User: The target is the PTS fructose transporter subunit IIA from Bacillota, possibly just one domain of it: MIKEISQLFREDLIFIEDAKNSNEIFEKIGQKLINKGLVKKNFVKGIIEREKNYPTGMDLSVVEGQKYNVAIPHTEREYCSSKCIVFVKLKNEIEFKNMISPDESLKVKYLFMIINDENDAQVNILANIMDFITKKSNMDKLLELNDEKKIYEFITCKETVDI

The starting design is a 72-residue minibinder: MRREREEEEEYEELLRLLRRLMAELKSGSPDWEEVYRVVRRVKDAVARSDDPHSDHLLMYALFVAVIVRARR

The two are predicted to dock like this:
């Protein structure tokens, strides 16, 4: 489904996890990324501070039929050692602040964490993620899938369900 | 210094425009041409800087654009 950026996803970067809050999921995932050499040692500090100051929670209830919200956490390129996207399906929703109204909290089910050590704007990555998550059929399918490999295959599938 | 002040003023102006467009989305349908123009201005501003303010504007603008498109 995410055609133009499908190469940025990896099967070993699809996670189904439980966490109490955003700091905990960033610590849990961040340590795995450090161990894989995909980010620097201070990545967790960077992404926690970035999310606090510039929240990425997206209220998808404004799109008809959407029940679950998404966050797109990311941090500065100096904390990164690669270019990839990490997908997380949370077993239980956790709070993120609303990107466009930071004094509001949202319950988030899915994360698309952007790792980017390149010196260019992330317009293409962000646009493709946002186009994907605003289609109900994509989100219904992600809700059904509880197997990391099947989630990876769905996200990177070149066959369009639609558009 | 002067460049920083001008960028901060542009950031605040664009943020105000995006907030107004989002408010129109919640109450009705914003003017698609205006959405397009604001999104273009944000993309141009972001091209000059990779700072967190530019990234925030970009995400906001893209979110507005995608929501407008999805409602058509």

Where do they meet?

Model: The binder's third helix lies across a hydrophobic patch that includes the target's Met58, Leu60, Ile72, Met99, Ile100, Leu126 and Met130. The target's Arg50, His74 and Asp131 offer polar partners around it. All structures here are computed, and so is every verdict on whether binding strengthens, weakens or holds; nothing is measured.

User: What happens with Leu17 to Glu and Ile67 to Val in the binder?

Model: Leu17, in helix 1, has no lasting target contact, while Ile67, in helix 3, rests against the target's Val62. The variant is inferior by the score, so the start remains the running best. Val67 keeps that contact and Glu17 makes none. A smaller contact surface or a charge disturbing the binder's own packing could be responsible.

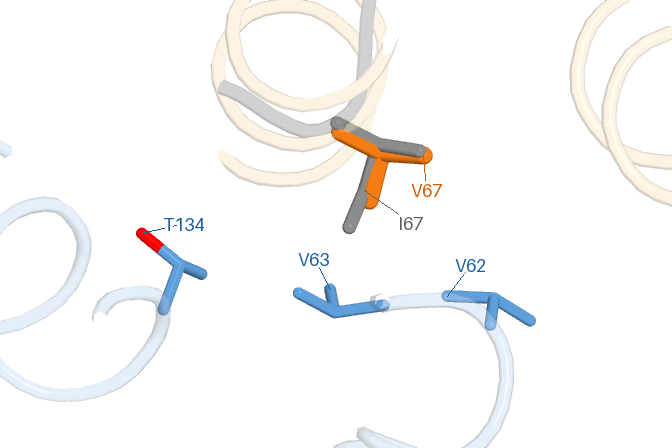
Ile67 to Val near the target's Val62, Val63 and Thr134, with the old side chain gray, the new one orange and target residues blue. Here and below, any dashes link polar atoms that lie close in one sampled model; the description keeps to bonds found in a majority of the models.

User: And Val46 to Glu with Arg71 to Asn?

Model: Val46 sits in helix 2, off the interface, and Arg71 hydrogen-bonds to the backbone of the target's Val62. Predicted affinity decreases sharply. No reliable bound structure emerges, so there are no new contacts to read, and neither substitution can be singled out.

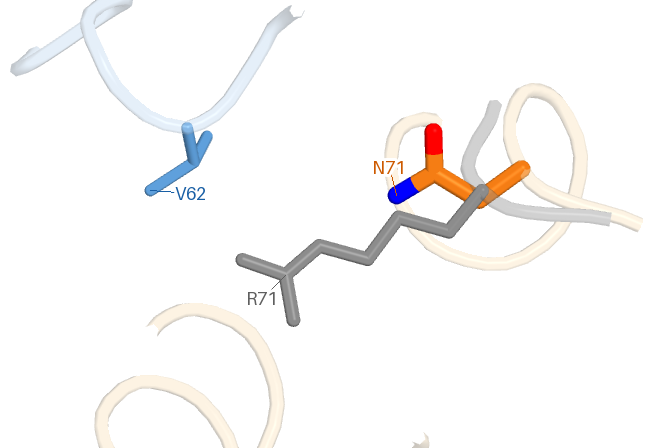
Arg71 to Asn beside the target's Val62.

User: What about Asp55 to Ser alone?

Model: Asp55, early in helix 3, forms a salt bridge with the target's Arg50 and a hydrogen bond with its His74. This substitution is expected to hurt badly, and the binder's placement becomes uncertain. Serine is shorter and uncharged, which suggests that the carboxylate anchors this end of the helix.

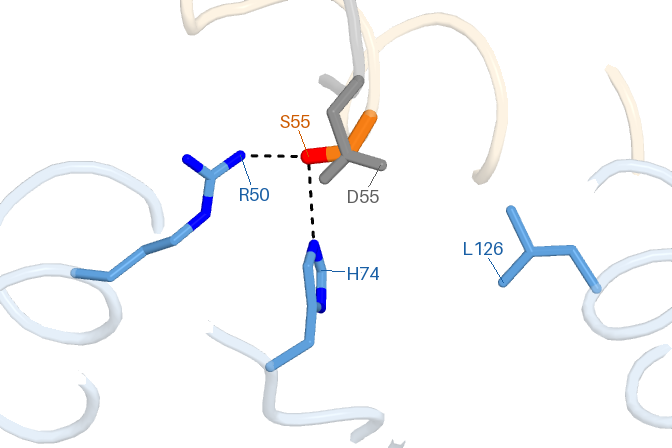
Asp55 to Ser near the target's Arg50, His74 and Leu126.

User: Suppose Asp55 goes to Glu, Leu58 to Ala, Phe63 to Trp and Val66 to Ile.

Model: Besides Asp55's polar links, this involves Leu58 on the target's Val123 and Leu126, Phe63 on its Met58, Leu60, Met99 and Met130, and Val66 on its Met130 and Thr134. The variant is far inferior by the score, with no dependable complex. Glutamate keeps the charge, but its extra length, the trimming at 58 or the added bulk at 63 and 66 might spoil the fit.

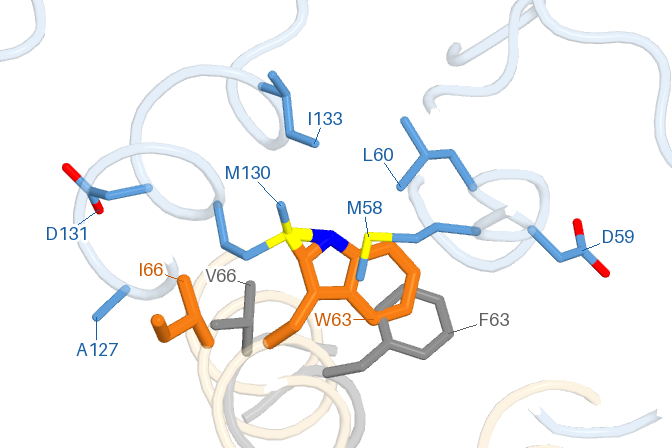
Phe63 to Trp and Val66 to Ile among the target's Met58, Leu60, Ala127 and Met130.

User: How does Asp55 to Pro with Arg71 to Asn fare?

Model: The old residues hold the target's Arg50 and His74 at one end of helix 3 and its Val62 backbone at the other. The pair is predicted to impair binding severely, leaving no trustworthy arrangement. Proline, like serine, lacks the carboxylate, which may be explanation enough.

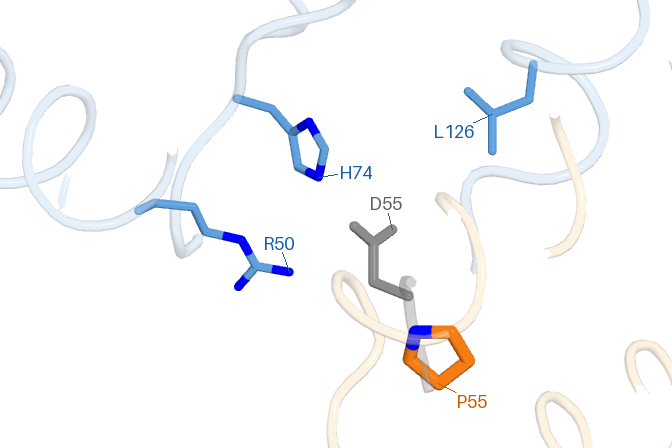
Asp55 to Pro near the target's Arg50, His74 and Leu126.

User: And Leu62 to Ala with Arg69 to Leu?

Model: The binder's Leu62 lies against the target's Leu126, Ala127 and Met130, and Arg69 forms a salt bridge with its Asp131. These substitutions are expected to reduce affinity greatly, and no convincing complex forms. Hydrophobic bulk and a charge pair go together, so either loss could matter.

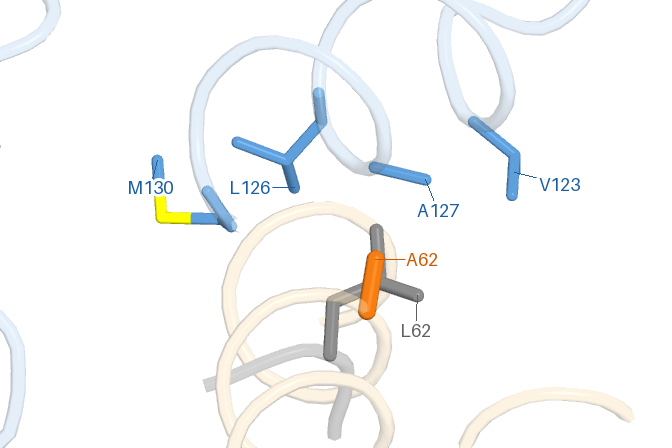
Leu62 to Ala facing the target's Val123, Leu126, Ala127 and Met130.

User: What do Val46 to Met and Pro52 to Phe do?

Model: Val46 has no target partner, and Pro52, at the start of helix 3, touches the target's Tyr54. Predicted affinity decreases. Met46 stays off the interface, while Phe52 meets the target's Arg50 and Glu76 and makes a backbone hydrogen bond to Arg50. Helix 1 gains contacts, but the binder's Leu62 loses the target's Met130. Proline's rigidity may be missed, though the contacts give no clear answer.

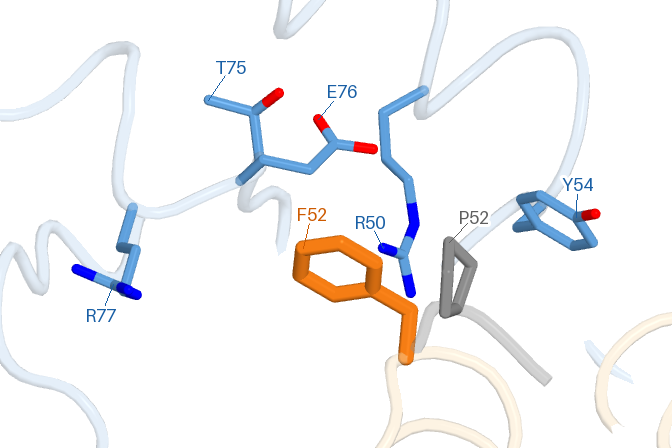
Pro52 to Phe near the target's Arg50, Tyr54 and Glu76.

User: What about Tyr60 to Val with Arg71 to Met?

Model: Tyr60 leans on the target's Ile100, and Arg71 has its hydrogen bond to the target's Val62 backbone. The variant is superior by the score and becomes the running best. Val60 touches both Met99 and Ile100 of the target, and the binder's Arg19 gains contacts with the target's Ile100 and Ser101. A smaller side chain may let that loop settle closer, though the substitutions are not tested separately. Met71 has no stable contact, so the old hydrogen bond appears dispensable.

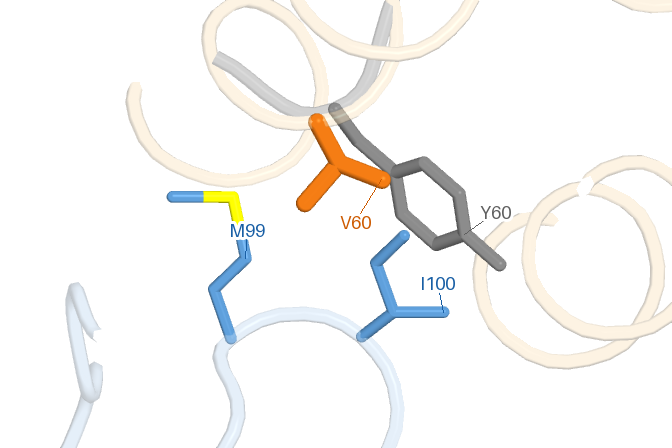
Tyr60 to Val beside the target's Met99 and Ile100.

User: On that design, what does Phe63 to Val do?

Model: Phe63 now reaches the target's Met58, Leu60, Met99, Ile100 and Met130. The substitution is expected to hurt. Valine no longer reaches the target's Leu60 or Ile100, and the binder's Met59 loses several partners too. The ring probably fills a hollow that valine cannot.

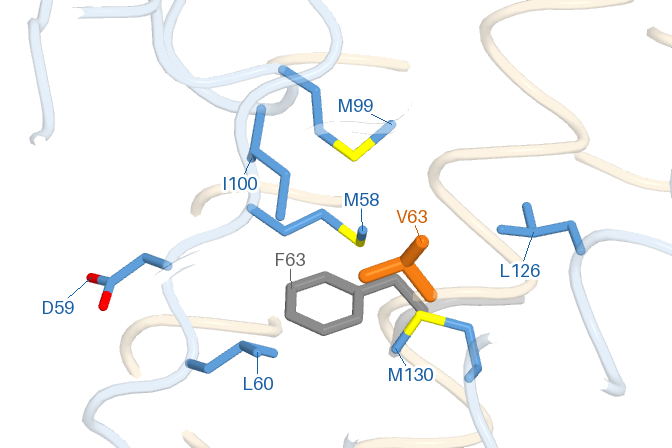
Phe63 to Val among the target's Met58, Leu60, Met99, Ile100 and Met130.

User: And Phe63 to Leu, together with Val66 to Met?

Model: Phe63 occupies that same hollow, with Val66 alongside on the target's Met130 and Thr134. This is predicted to impair binding. Leu63 retains only the target's Met58 and Met130, while Met66 lies on its Ala127, Met130 and Asp131. Leucine also seems too small, although Met66 may share the cost.

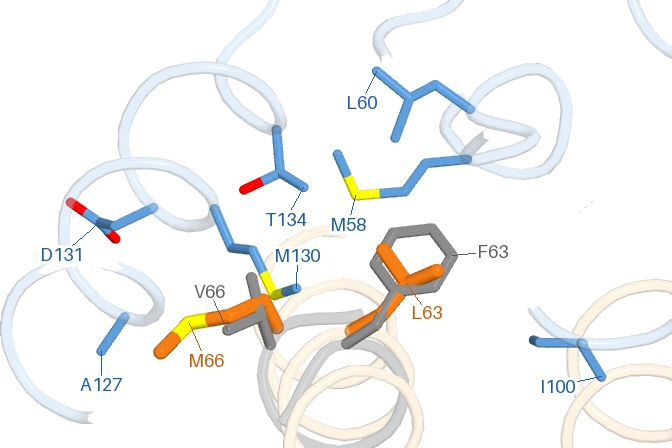
Phe63 to Leu and Val66 to Met near the target's Met58, Leu60, Ala127 and Met130.

User: Consider Leu18 to Tyr, Lys26 to Arg, Met59 to Arg and Phe63 to Val.

Model: Leu18 grazes the target's Ile100, and Lys26 pairs with its Asp59 and touches its Val62. The binder's Met59 contacts the target's Thr56, Ile72, Met99 and Leu126, next to Phe63 in its hollow. Predicted affinity decreases steeply, and the complex cannot be modelled with confidence. Val63 is already unfavorable alone, and Arg59 plausibly adds the cost of burying a charge.

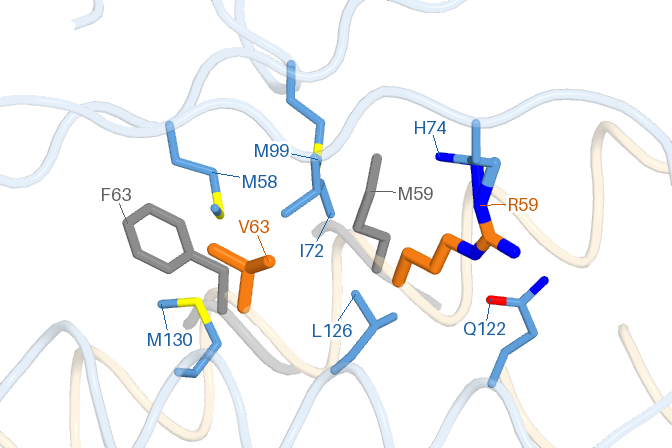
Met59 to Arg and Phe63 to Val near the target's Met58, Ile72, Met99 and Leu126.

User: What about just Leu15 to His?

Model: Leu15, in helix 1, rests on the target's Ile100. The substitution is expected to enhance affinity and joins the running best. His15 hydrogen-bonds to the backbone of that isoleucine. The binder's Arg19 gives up its own bond to that backbone and gains a salt bridge with the target's Asp103. An exposed loop backbone probably suits a polar partner better than leucine.

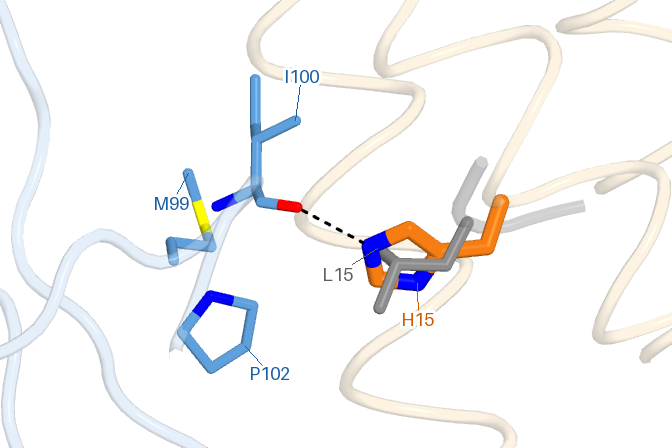
Leu15 to His near the target's Met99, Ile100 and Pro102.

User: And Arg19 to Gln, Lys26 to Ser, Val60 to Ile and Met71 to Phe?

Model: Arg19 engages the target's Ile100, Ser101, Asp103 and Glu104, and Lys26 its Asp59 and Val62. Val60 touches the target's Met99 and Ile100, while Met71 only brushes its Val62. The variant is far inferior by the score. Gln19 holds only the target's Ile100, Ser26 loses the salt bridge, Ile60 keeps the same partners, and Phe71 settles on the target's Val62. Removing two positive charges that face acidic residues is a likely cause.

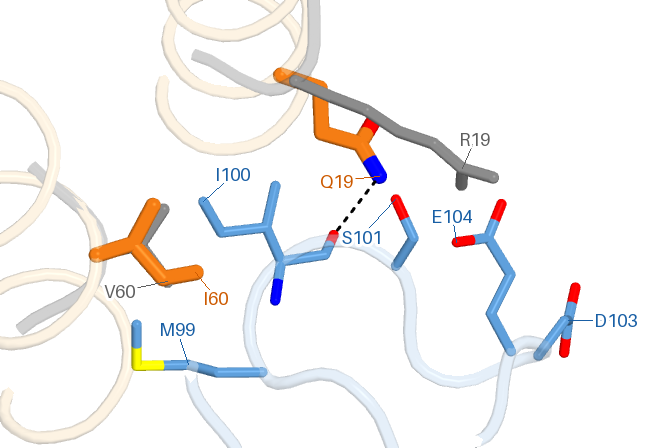
Arg19 to Gln and Val60 to Ile near the target's Met99, Ile100, Asp103 and Glu104.

User: What of Arg19 to Lys, His53 to Tyr, Met59 to Tyr and Val66 to Ala?

Model: Arg19 has the same network, and His53 touches the target's Tyr54. Met59 contacts the target's Thr56, Ile72, His74, Met99 and Leu126, and Val66 its Met130 and Thr134. The combination is predicted to improve binding, making it the running best. Tyr53 stays on the target's Tyr54, Tyr59 lies against its Ile72, His74 and Leu126, and Ala66 keeps its Met130. Lys19 touches only the target's Ile100, so arginine's salt bridges seem not to be required. The rings may fit better, but no single substitution can take the credit.

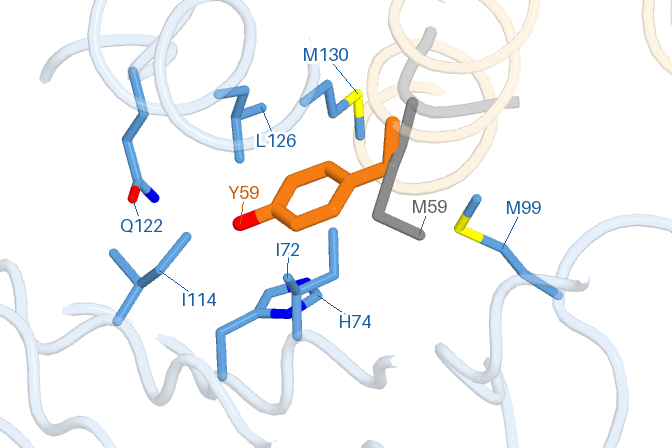
Met59 to Tyr among the target's Ile72, His74, Met99 and Leu126.

User: What happens with Leu62 to Ala by itself?

Model: The binder's Leu62 now touches the target's Val123 and Leu126. Predicted affinity is about unchanged, and the running best keeps leucine. Ala62 still contacts the target's Leu126, plus its Met130, so bulk seems optional here. That points to Arg69 to Leu as the trouble in the earlier pair, though the surrounding design differs.

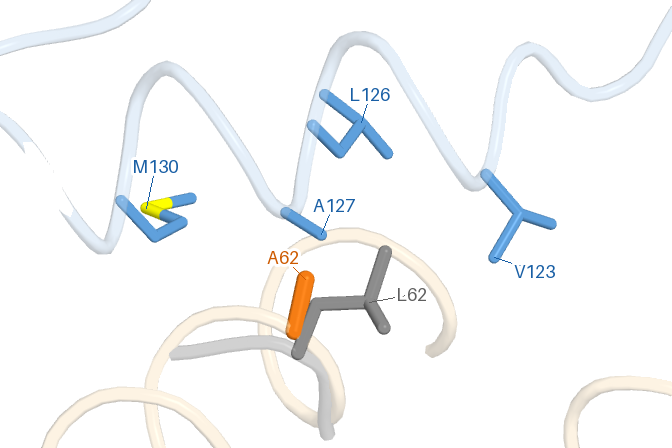
Leu62 to Ala beside the target's Val123, Leu126, Ala127 and Met130.

User: And Asp51 to Arg?

Model: Asp51 sits in the loop before helix 3, with no persistent target contact. The substitution is expected to hurt greatly. Arg51 finds no partner either, but the binder's Asp55 loses its salt bridge with the target's Arg50. Aspartate often caps the start of a helix, so replacing it may unsettle that anchor indirectly.

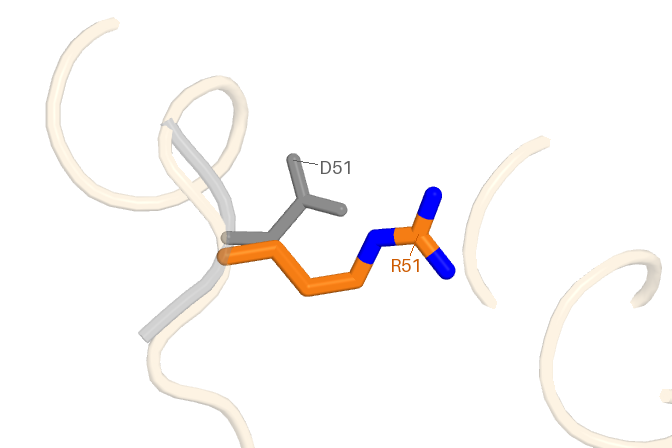
Asp51 to Arg, with no target residue close enough to draw.

User: How about Lys26 to Arg, Ser49 to Asp, Tyr53 to Gln and Tyr59 to Ala?

Model: Lys26 engages the target's Asp59 and Val62, and Ser49, in a loop, has no partner. Tyr53 touches the target's Tyr54, and Tyr59 its Ile72, His74 and Leu126. The variant is roughly level by the score and is not carried forward. Arg26 and Gln53 keep their predecessors' contacts, Asp49 makes none, and Ala59 only skims the target. A salt bridge gained between the binder's Asp50 and the target's Arg77 may compensate, or the tyrosines may simply not be essential.

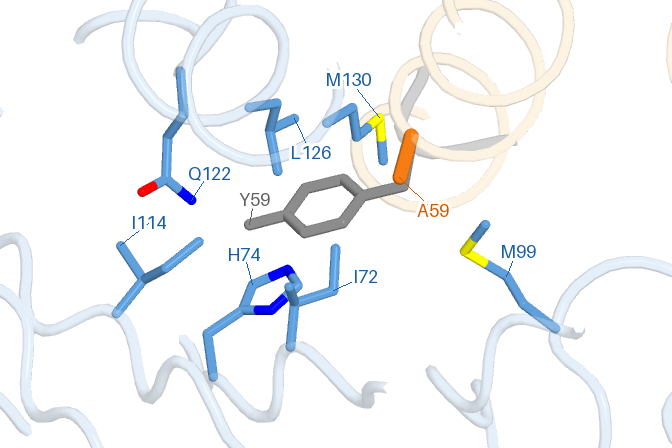
Tyr59 to Ala facing the target's Ile72, His74, Met99 and Leu126.

User: And Val42 to Thr?

Model: Val42 lies in helix 2, away from the target. Predicted affinity holds about steady, and the running best stands. Thr42 makes no target contact either, and its similar shape probably leaves the fold undisturbed.

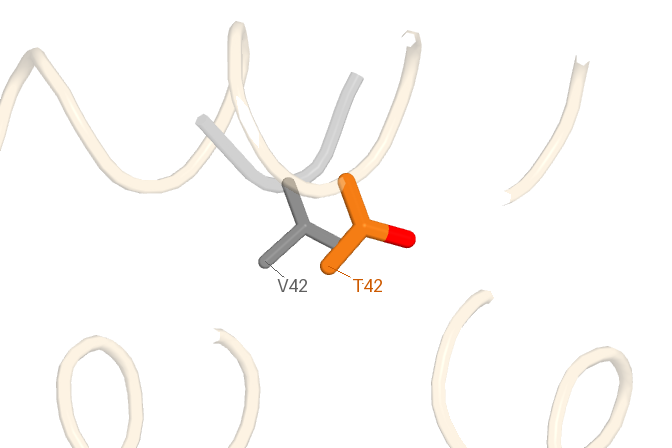
Val42 to Thr, with no target residue near enough to show.

User: Which design comes out best overall?

Model: The one carrying His15, Lys19, Tyr53, Tyr59, Val60, Ala66 and Met71. It is far superior to the start by the score, and its interface is predicted with confidence: MRREREEEEEYEELHRLLKRLMAELKSGSPDWEEVYRVVRRVKDAVARSDDPYSDHLLYVALFVAAIVRAMR

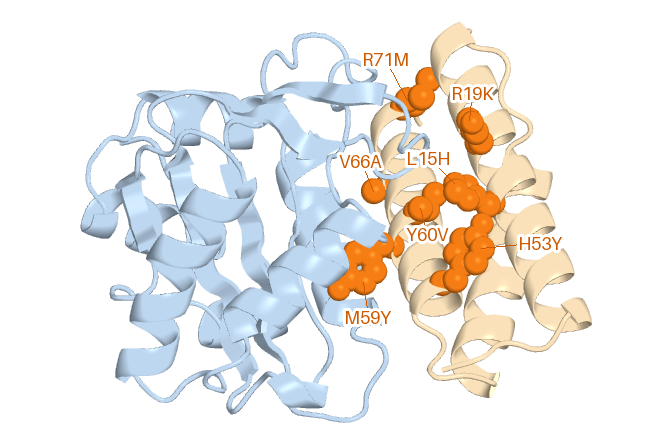
The final complex, with the target pale blue, the binder pale orange and the side chains that differ from the start as orange spheres.

User: So what does this target want from a binder?

Model: The predictions favor a hydrophobic helix face with charged anchors at its ends. The clearest preferences are Phe63, filling the hollow around the target's Met58, Leu60 and Met130, and Asp55, paired with the target's Arg50 and apparently supported by the binder's Asp51. His15 is favored against the backbone of the target's Ile100.

Evidence from combined substitutions favors Arg69 opposite the target's Asp131, a positive residue at 26 opposite its Asp59, lysine or arginine at 19, and a compact hydrophobic residue at 60. Binder position 59 accepts methionine, tyrosine or alanine in the settings tried, and 62 tolerates alanine.

The predictions argue against shrinking Phe63, replacing Asp55 or reversing the charge at 51, and, less certainly, against placing a charge at 59 in the hydrophobic patch.